# Fitting a helical minibinder to an OmpA-like domain

How does a small helical protein hold on to a surface that mixes aromatic rings, glycine-rich loops and charged side chains? Rings offer nonpolar area to bury, glycines leave the backbone exposed, and polar groups need new partners when they give up water. This is the problem posed by a site on an OmpA-like domain-containing protein from Saprospirales.

Target sequence: MRSLLTICSIFILPFSLSAQEEPVQDYYIFSIYFGGGSHYIDSEQEQELYKWLNGIPGVEHHQISVHSHTDDIGSKQYNAWLSQMRSESAIEKLMNHGINPDHISIEDFGELNPVYDNSTWEGKLKNRRVDIIVKPLAL

Starting binder, 82 residues long: DKYVERKLEELKEYIKENADIEDEEEQMSSISKLFDIANEDVLFNMSLEQLEELYKYLKENSKNPFADAFLKDLEELIIAKQ

Predicted starting complex, target first:
């Protein structure tokens, strides 16, 4: 009973994230979620985004992709417009954090090429999103 | 209860005031505004009767070709509450 913490501590120490060293430079991805039909980014998600960006060494030198999505509710025309508005909202937040817009590429998918299965309600909710992808530095 | 009822009346007033918008961009923006007023917290706390009232009101009082986005979202929520 008094030794249970010792067993867990032993396994945790060898496999801590700090011990796994920085991976080979890969993508960093942050996702922002929206209410249905909304392109507003709330202050909690804004603060989480800025904290995330501050944790990426030299983030201002990286190329960044912004991929915007909607669920499949509404017309394709409306959802194309909505994804564009979601991208614009995300880009505004990035620029306010000091990201150079020349380093940002945009893919507005609307309801096309969904990340999650739109046939379920859970999938629809998860498609109401923008993915901010920090690409590895080019050698 | 009182907050949700005020939001329902706010939504109905907005729908009525924006019923005759002809500019396509303004039409889409007005539907997005409905979603901002009727955020997830507001809609989740509406009764089935309040959701059905909002659905009927929008359908009867708006000619906005993009209103279907909001109507279908309400339909999914109405089904989920039954």
């Amino acid at each position: 009973m008094r030794s249970l913490l010792t067993i867990c501590s032993i396994f945790i120490l060898p496999f801590s994230l700090s011990a796994q060293e920085e991976p080979v430079q890969d993508y960093y991805i942050f996702s922002i979620y929206f209410g249905g039909g909304s392109h507003y980014i709330d202050s909690e998600q804004e603060q989480e985004l800025y904290k995330w960006l501050n944790g990426i060494p030299g983030v201002e030198h990286h190329q960044i992709s912004v991929h915007s999505h909607t669920d499949d509710i509404g017309s394709k025309q409306y959802n194309a417009w909505l994804s564009q508005m979601r991208s614009e909202s995300a880009i505004e937040k990035l620029m306010n954090h000091g990201i150079n817009p020349d380093h940002i590429s945009i893919e507005d998918f609307g309801e096309l090429n969904p990340v999650y299965d739109n046939s379920t309600w859970e999938g629809k909710l998860k498609n109401r999103r923008v993915d901010i992808i920090v690409k590895p530095l080019a050698l | 209860d009182k907050y949700v009822e005020r939001k329902l009346e706010e939504l109905k007033e907005y729908i009525k005031e924006n019923a005759d918008i002809e500019d396509e961009e303004e039409q889409m923006s007005s539907i997005s505004k409905l979603f901002d007023i009727a955020n997830e917290d507001v809609l989740f706390n509406m009764s089935l009767e309040q959701l059905e009232e909002l659905y009927k009101y929008l359908k009867e009082n708006s000619k906005n070709p993009f209103a279907d986005a909001f109507l279908k979202d309400l339909e999914e929520l109405i089904i989920a509450k039954q």

All structures and outcomes here are computed rather than measured, with the effect of each change inferred from how a structure prediction model rates the interface. Each design is made from the running best, initially the starting binder, and compared with it. Substitutions are always in the binder.

## 1. F66->A and E76->L

In binder helix 5, F66 rests against target Q77 and Y78, and E76 against target W121. What happens when F66->A removes a ring and E76->L removes a charge?

The design underperforms in silico. A66 only grazes target Y78, and L76 lies against target I73, while binder E40 gains a salt bridge to target R128. Lost aromatic packing is a plausible cause, although the two substitutions cannot be separated here.

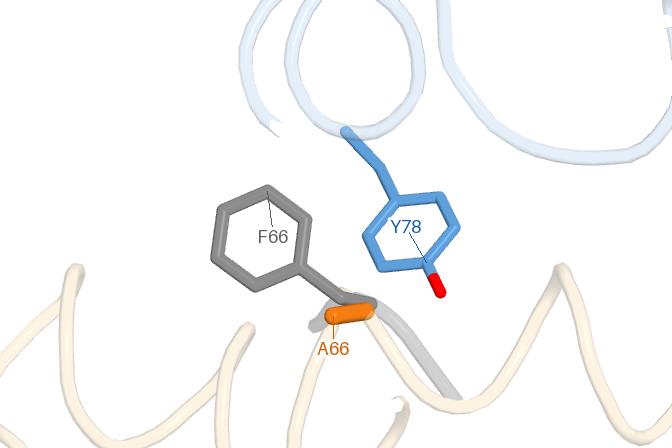
F66->A near target Y78, with the old binder laid onto the new pose, the old side chain in gray, the new one in orange and the target residue in blue. Each close-up shows one of several predicted models, with close polar atoms joined by dashes; only those that persist from model to model count as bonds in the text.

## 2. D73->E

Binder D73, also in helix 5, forms a salt bridge with target R128. Does the extra methylene of D73->E matter when the charge stays the same?

It does: the substitution is predicted to be beneficial and enters the running best. E73 keeps the bridge, and binder E40 now pairs with the same arginine. The longer reach may make it easier for both acids to share that partner.

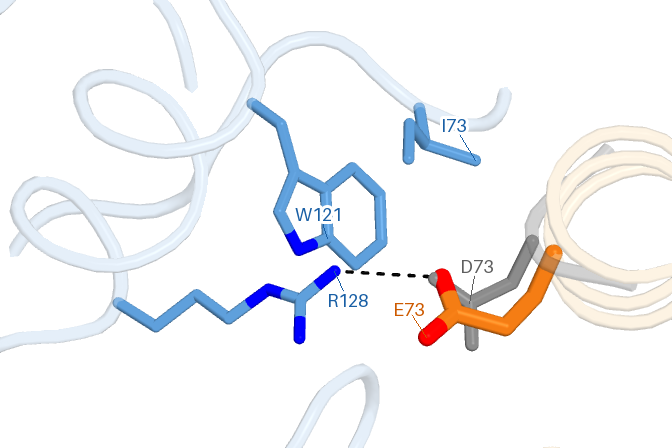
D73->E with target I73, W121 and R128.

## 3. M28->K

M28, in binder helix 2, lies against target Y78 and W81. Can M28->K, which offers another long, flexible chain, do the same job?

This design underperforms the running best in silico. K28 still touches both rings, so the contacts alone do not explain the drop. One possibility is the cost of partly withdrawing a charged amine from water.

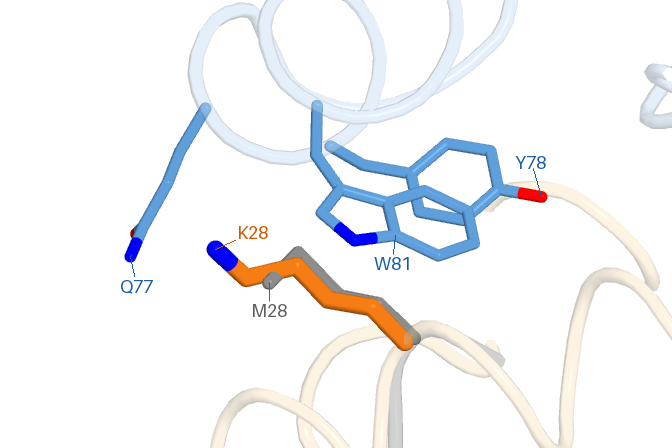
M28->K beside target Q77, Y78 and W81.

## 4. E73->W

Binder E73 pairs with target R128. What if E73->W exchanges that charge for a broad aromatic surface?

The exchange is predicted to be deleterious. W73 settles against target I73 and W121, but cannot form the salt bridge. The added nonpolar contact apparently does not repay the loss of an acid beside the arginine.

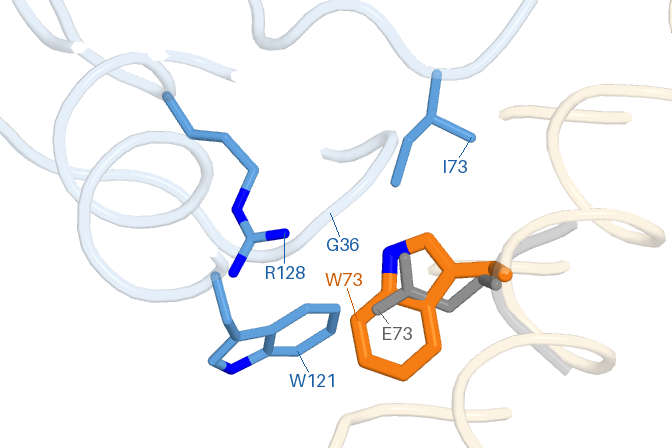
E73->W among target G36, I73, W121 and R128.

## 5. F66->D

The ring of binder F66 meets target Q77 and Y78. How does this patch receive the small, charged side chain of F66->D?

The design underperforms in silico by a wide margin. D66 still contacts target Y78 but no longer Q77. A short carboxylate covers less surface than a phenyl ring and is costly to bury, and both effects probably count.

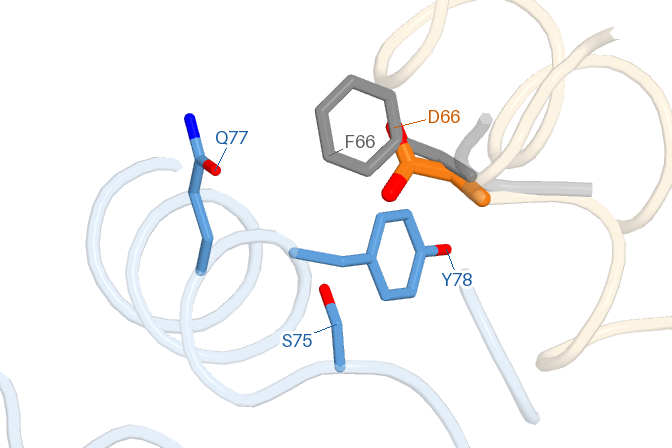
F66->D with target S75, Q77 and Y78.

## 6. I31->L and F66->T

Target Y78 touches both I31, in binder helix 2, and binder F66, which also reaches target Q77. What follows when I31->L moves a branch and F66->T puts a small polar group in place of the ring?

Together they are predicted to be strongly deleterious. The binder can no longer be placed reliably on the target, so there are no new contacts to interpret. Design 5 makes the missing ring a suspect, but the effect of I31->L remains unknown.

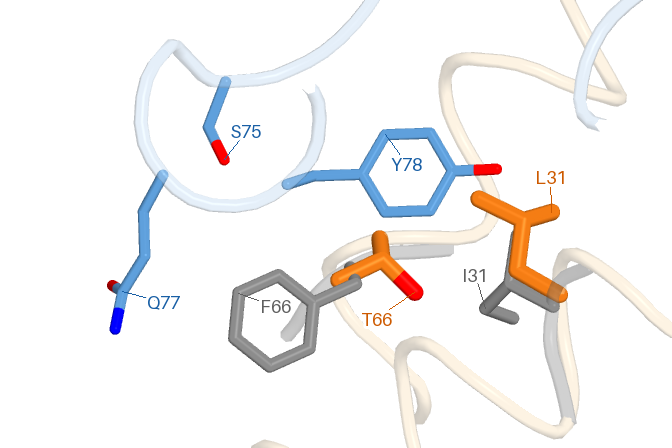
I31->L and F66->T near target S75, Q77 and Y78.

## 7. S29->E

Binder S29 sits in helix 2, against target W81. What does a longer, acidic side chain do here?

S29->E outperforms the running best in silico and is carried forward. E29 keeps the contact with target W81 and adds a hydrogen bond to target H39. Glutamate seems to serve twice, with its methylenes lying along the ring and its carboxylate reaching a partner too distant for serine.

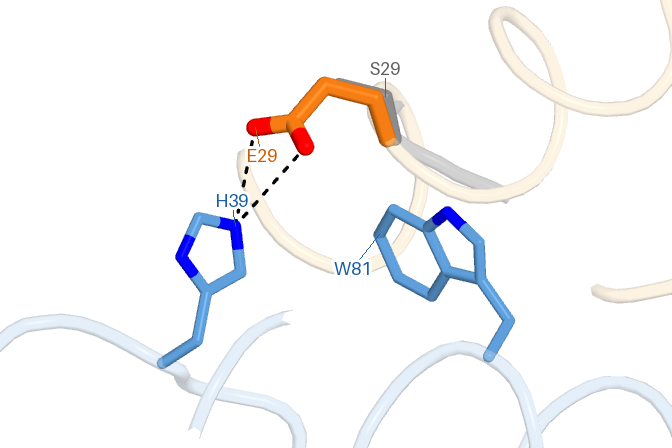
S29->E with target H39 and W81.

## 8. E40->D

E40, in binder helix 3, is the other acid paired with target R128. Does shortening it through E40->D make a difference?

The substitution is predicted to be neutral, and the running best keeps E40. D40 makes the same salt bridge, which suggests that either length can deliver the charge from this position.

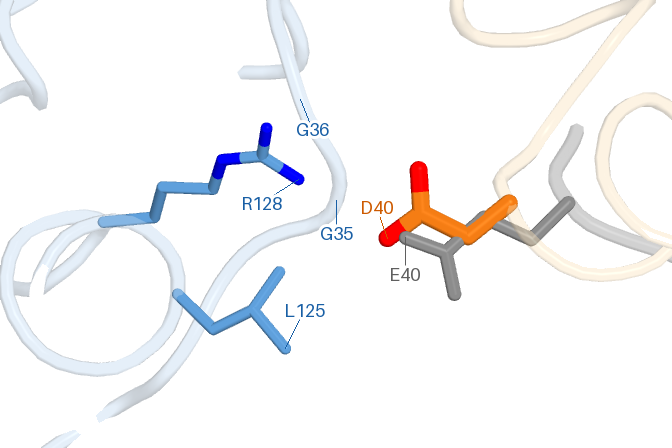
E40->D with target G35, G36, L125 and R128.

## 9. A69->P and E73->D

In binder helix 5, A69 touches target Y78 and E73 pairs with target R128. How does the helix respond to A69->P together with E73->D?

In silico, this design underperforms badly. P69 contacts target I73, G74 and Y78, and binder D73 keeps its bridge to R128, but binder E40 loses its own. Proline lacks the amide hydrogen that helices use for bonding and may distort this one. Since E73->D also undoes an earlier gain, the drop cannot be assigned to proline alone.

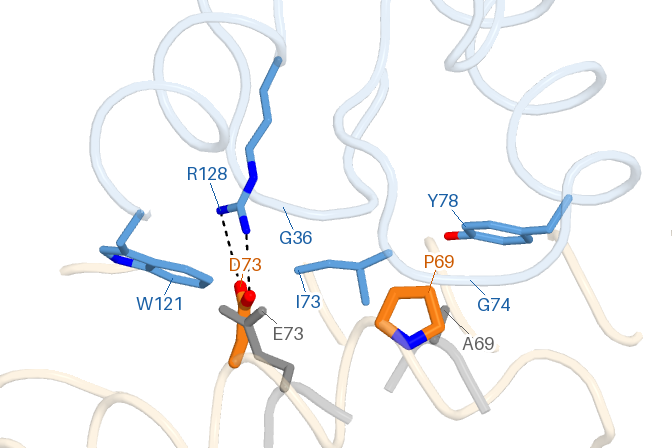
A69->P and E73->D with target G36, I73, G74, Y78, W121 and R128.

## 10. R6->E and E40->D

R6, in binder helix 1, has no lasting contact with the target, while binder E40 bridges to target R128. What comes of pairing the charge reversal R6->E with E40->D?

The pair performs about as well as the running best in silico and is not kept. E6 likewise finds no steady partner on the target. D40 holds the bridge and adds a hydrogen bond to the backbone of target G36, a reminder that an extra modelled contact need not improve a design.

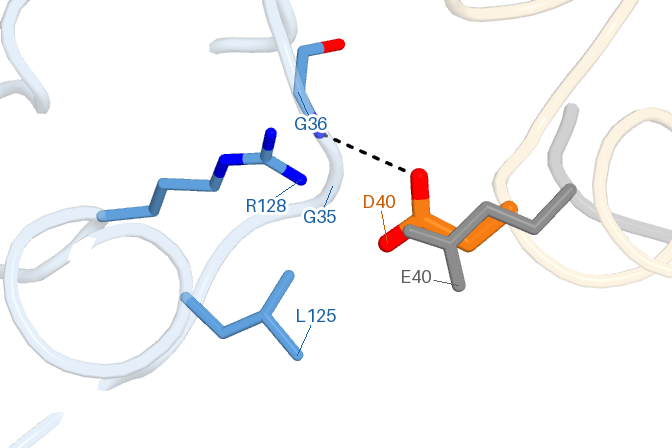
E40->D near target G35, G36, L125 and R128.

## 11. S32->N

From helix 2, binder S32 hydrogen-bonds to the backbone of target G37 and touches target W81. Can the amide introduced by S32->N stand in for the hydroxyl?

The substitution is predicted to be highly deleterious, and no dependable arrangement of the complex emerges. Asparagine can form hydrogen bonds too, so its size or geometry may be the difficulty in the space between loop and ring.

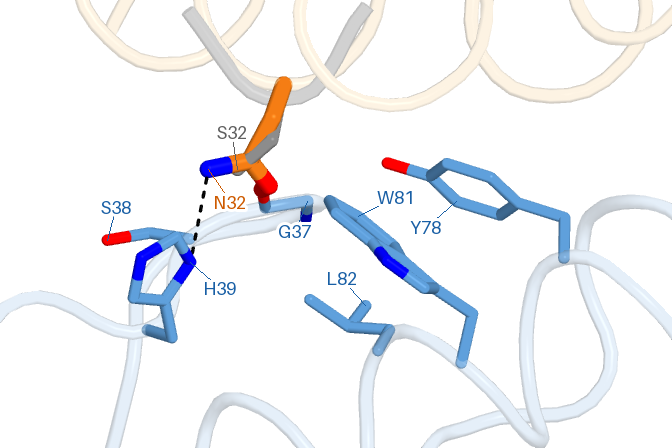
S32->N among target G37, S38, H39, Y78, W81 and L82.

## 12. L11->A and E40->D

Binder L11, in helix 1, makes no persistent target contact, and binder E40 still pairs with target R128. What happens when L11->A accompanies E40->D?

This design outperforms the running best in silico, and both substitutions are carried forward. D40 keeps the salt bridge, hydrogen-bonds to the backbone of target G36 and rests against target G35. A11 has no steady contact with the target, yet it is the only difference from design 8. It may subtly change how the binder's helices settle, though the contacts do not show how, or whether it would help without D40.

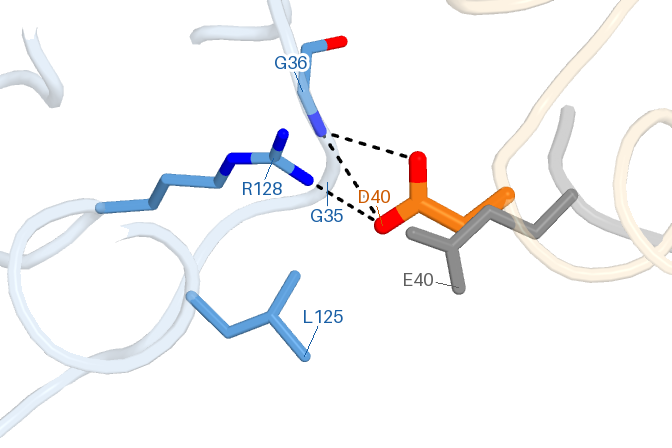
E40->D alongside target G35, G36, L125 and R128.

## 13. S32->G and A69->P

Binder S32 engages the target's G37 backbone and W81, while binder A69 touches target Y78. What if S32->G frees the backbone in one helix while A69->P constrains it in another?

The combination underperforms severely in silico, leaving the binder's placement uncertain. Glycine removes the bonding hydroxyl, and both new residues tend to destabilize helices, so either or both could be responsible.

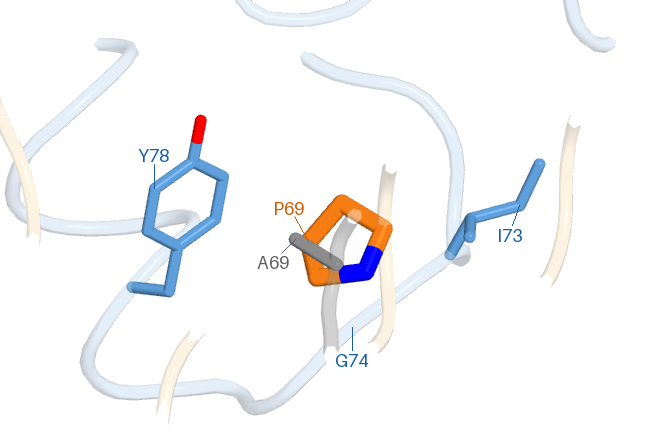
A69->P with target I73, G74 and Y78.

## 14. M28->L

Binder M28 lies across target Y78 and W81. With M28->L, is one nonpolar side chain as good as another of similar size?

Not here, where the swap is predicted to be strongly deleterious. L28 touches the same two rings, so the contacts offer no clear explanation. Leucine is branched, whereas methionine and the less damaging lysine are not, which hints that a slender, flexible chain fits these rings best.

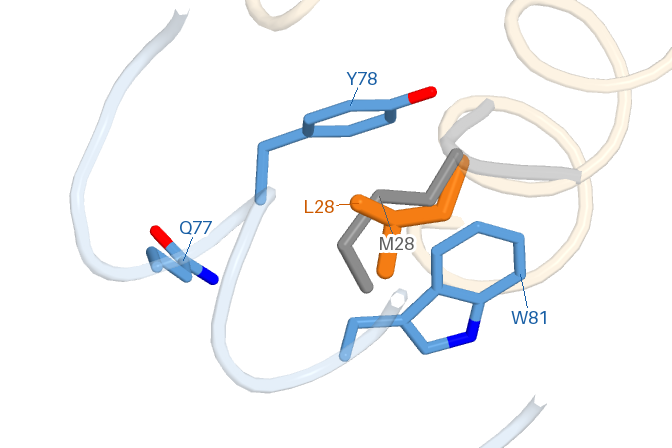
M28->L beside target Q77, Y78 and W81.

## 15. S32->V

Binder S32 bonds to the backbone of target G37 while touching target W81. Would the nonpolar side chain of S32->V suit a position so close to a tryptophan?

The design falls far below the running best in silico. V32 contacts target H39 and W81, but the backbone bond is gone, as are the hydrogen bonds from binder E29 to target H39 and from binder D36 to target S38. The added bulk probably pushes helix 2 out of register with the loop.

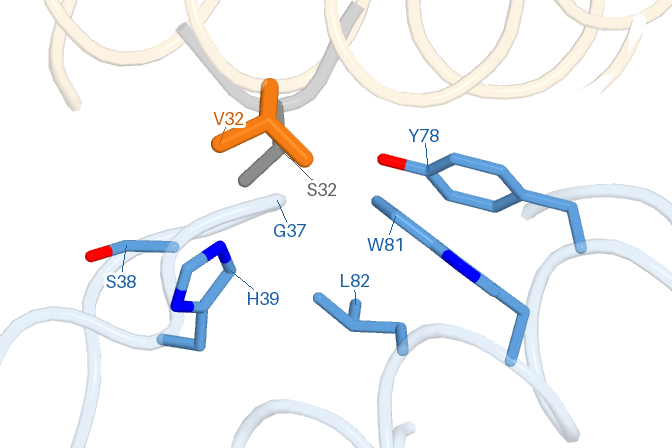
S32->V among target G37, S38, H39, Y78, W81 and L82.

## 16. D36->T

Binder D36, in helix 2, hydrogen-bonds to target S38. Can a hydroxyl take over that role through D36->T?

The substitution is predicted to be deleterious. T36 merely brushes target S38, and the hydrogen bond disappears. Threonine's hydroxyl lies closer to the backbone than aspartate's oxygens do, and may fall short of the partner.

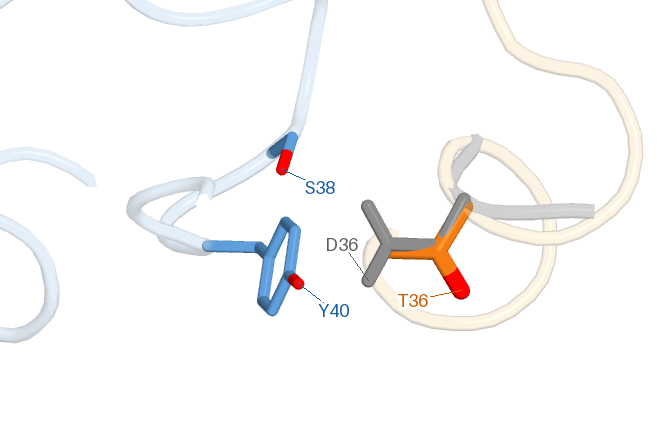
D36->T with target S38 and Y40.

## 17. F35->Y and E73->D

F35, in binder helix 2, covers target G36 and G37. Binder E73 pairs with target R128 but also lies near the like charge of target D71. What results from adding a hydroxyl with F35->Y and shortening the acid with E73->D?

The design underperforms heavily in silico. Y35 still covers both glycines, while binder D73 touches target I73 and forms no salt bridge. Binder A69 also gains contact with target I73, but binder D40 loses target G35 and binder E76 loses target W121. The missing bridge probably contributes, although the new hydroxyl may carry its own cost.

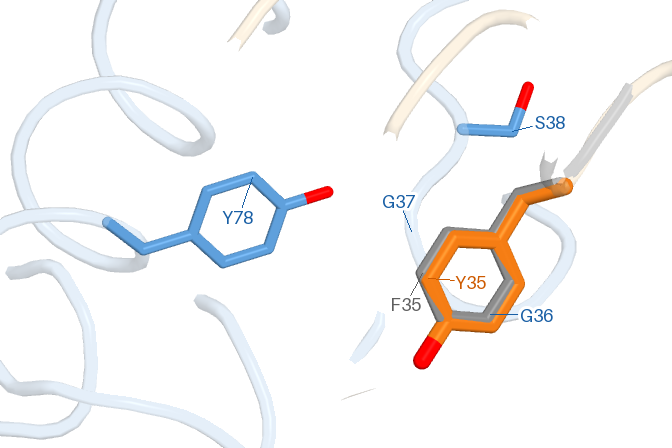
F35->Y with target G36, G37, S38 and Y78.

## 18. F66->G

Binder F66 leans on target Q77 and Y78. What happens when F66->G removes the side chain altogether?

The removal is predicted to be strongly deleterious. G66 keeps no consistent contact with the target. As no charge is introduced, the result supports the inference that the ring's packing matters, though glycine may also loosen helix 5.

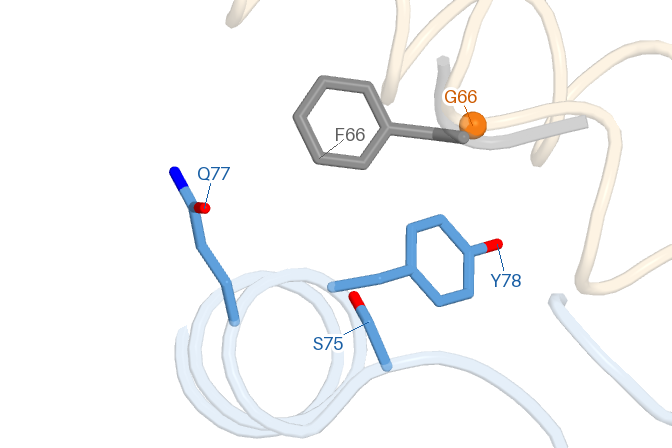
F66->G near target S75, Q77 and Y78.

## What this target asks of a binder

The best of the series is design 12, which carries L11->A, S29->E, E40->D and D73->E. It far outperforms the starting binder in silico, and its interface is predicted with confidence.

Its sequence: DKYVERKLEEAKEYIKENADIEDEEEQMESISKLFDIANDDVLFNMSLEQLEELYKYLKENSKNPFADAFLKELEELIIAKQ

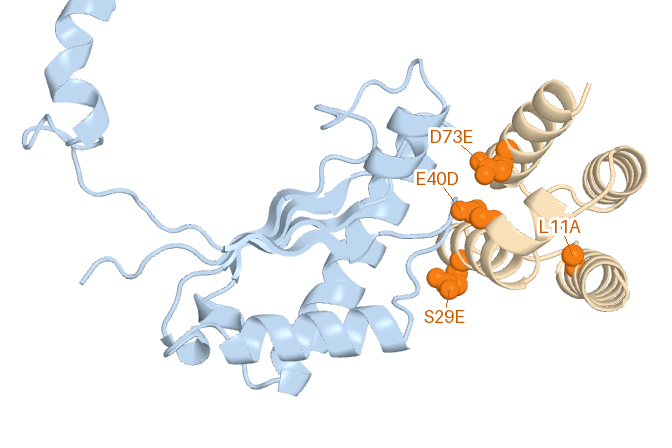
The whole final complex, with the target in pale blue, the binder in pale orange and the side chains that differ from the start as orange spheres.

Over the target's Y78 and W81, the predictions favor nonpolar side chains of particular shapes: a flexible methionine at binder position 28 and a phenylalanine at 66, with binder I31 and A69 also meeting Y78. At the target's glycine-rich loop, they favor a small hydrogen-bonding serine at 32, an aspartate at 36 for target S38, and a glutamate at 29 that reaches target H39. Around target R128, they favor a pair of binder acids, with glutamate preferred at 73 and either length tolerated at 40, where aspartate does best in the company of binder A11.

Binder F35 on target G36 and G37, binder E24 on target Q77 and binder E76 on target W121 complete the modelled interface, although no design tests them individually.

The predictions disfavor lysine or leucine at binder position 28, added bulk at 32, threonine at 36, small or polar residues at 66, and trading the acid at 73 for a large ring. Proline at 69 also looks best avoided, though it appears only alongside other substitutions. Across this site, they favor matching each side chain's reach and shape to its partner as closely as its charge or polarity.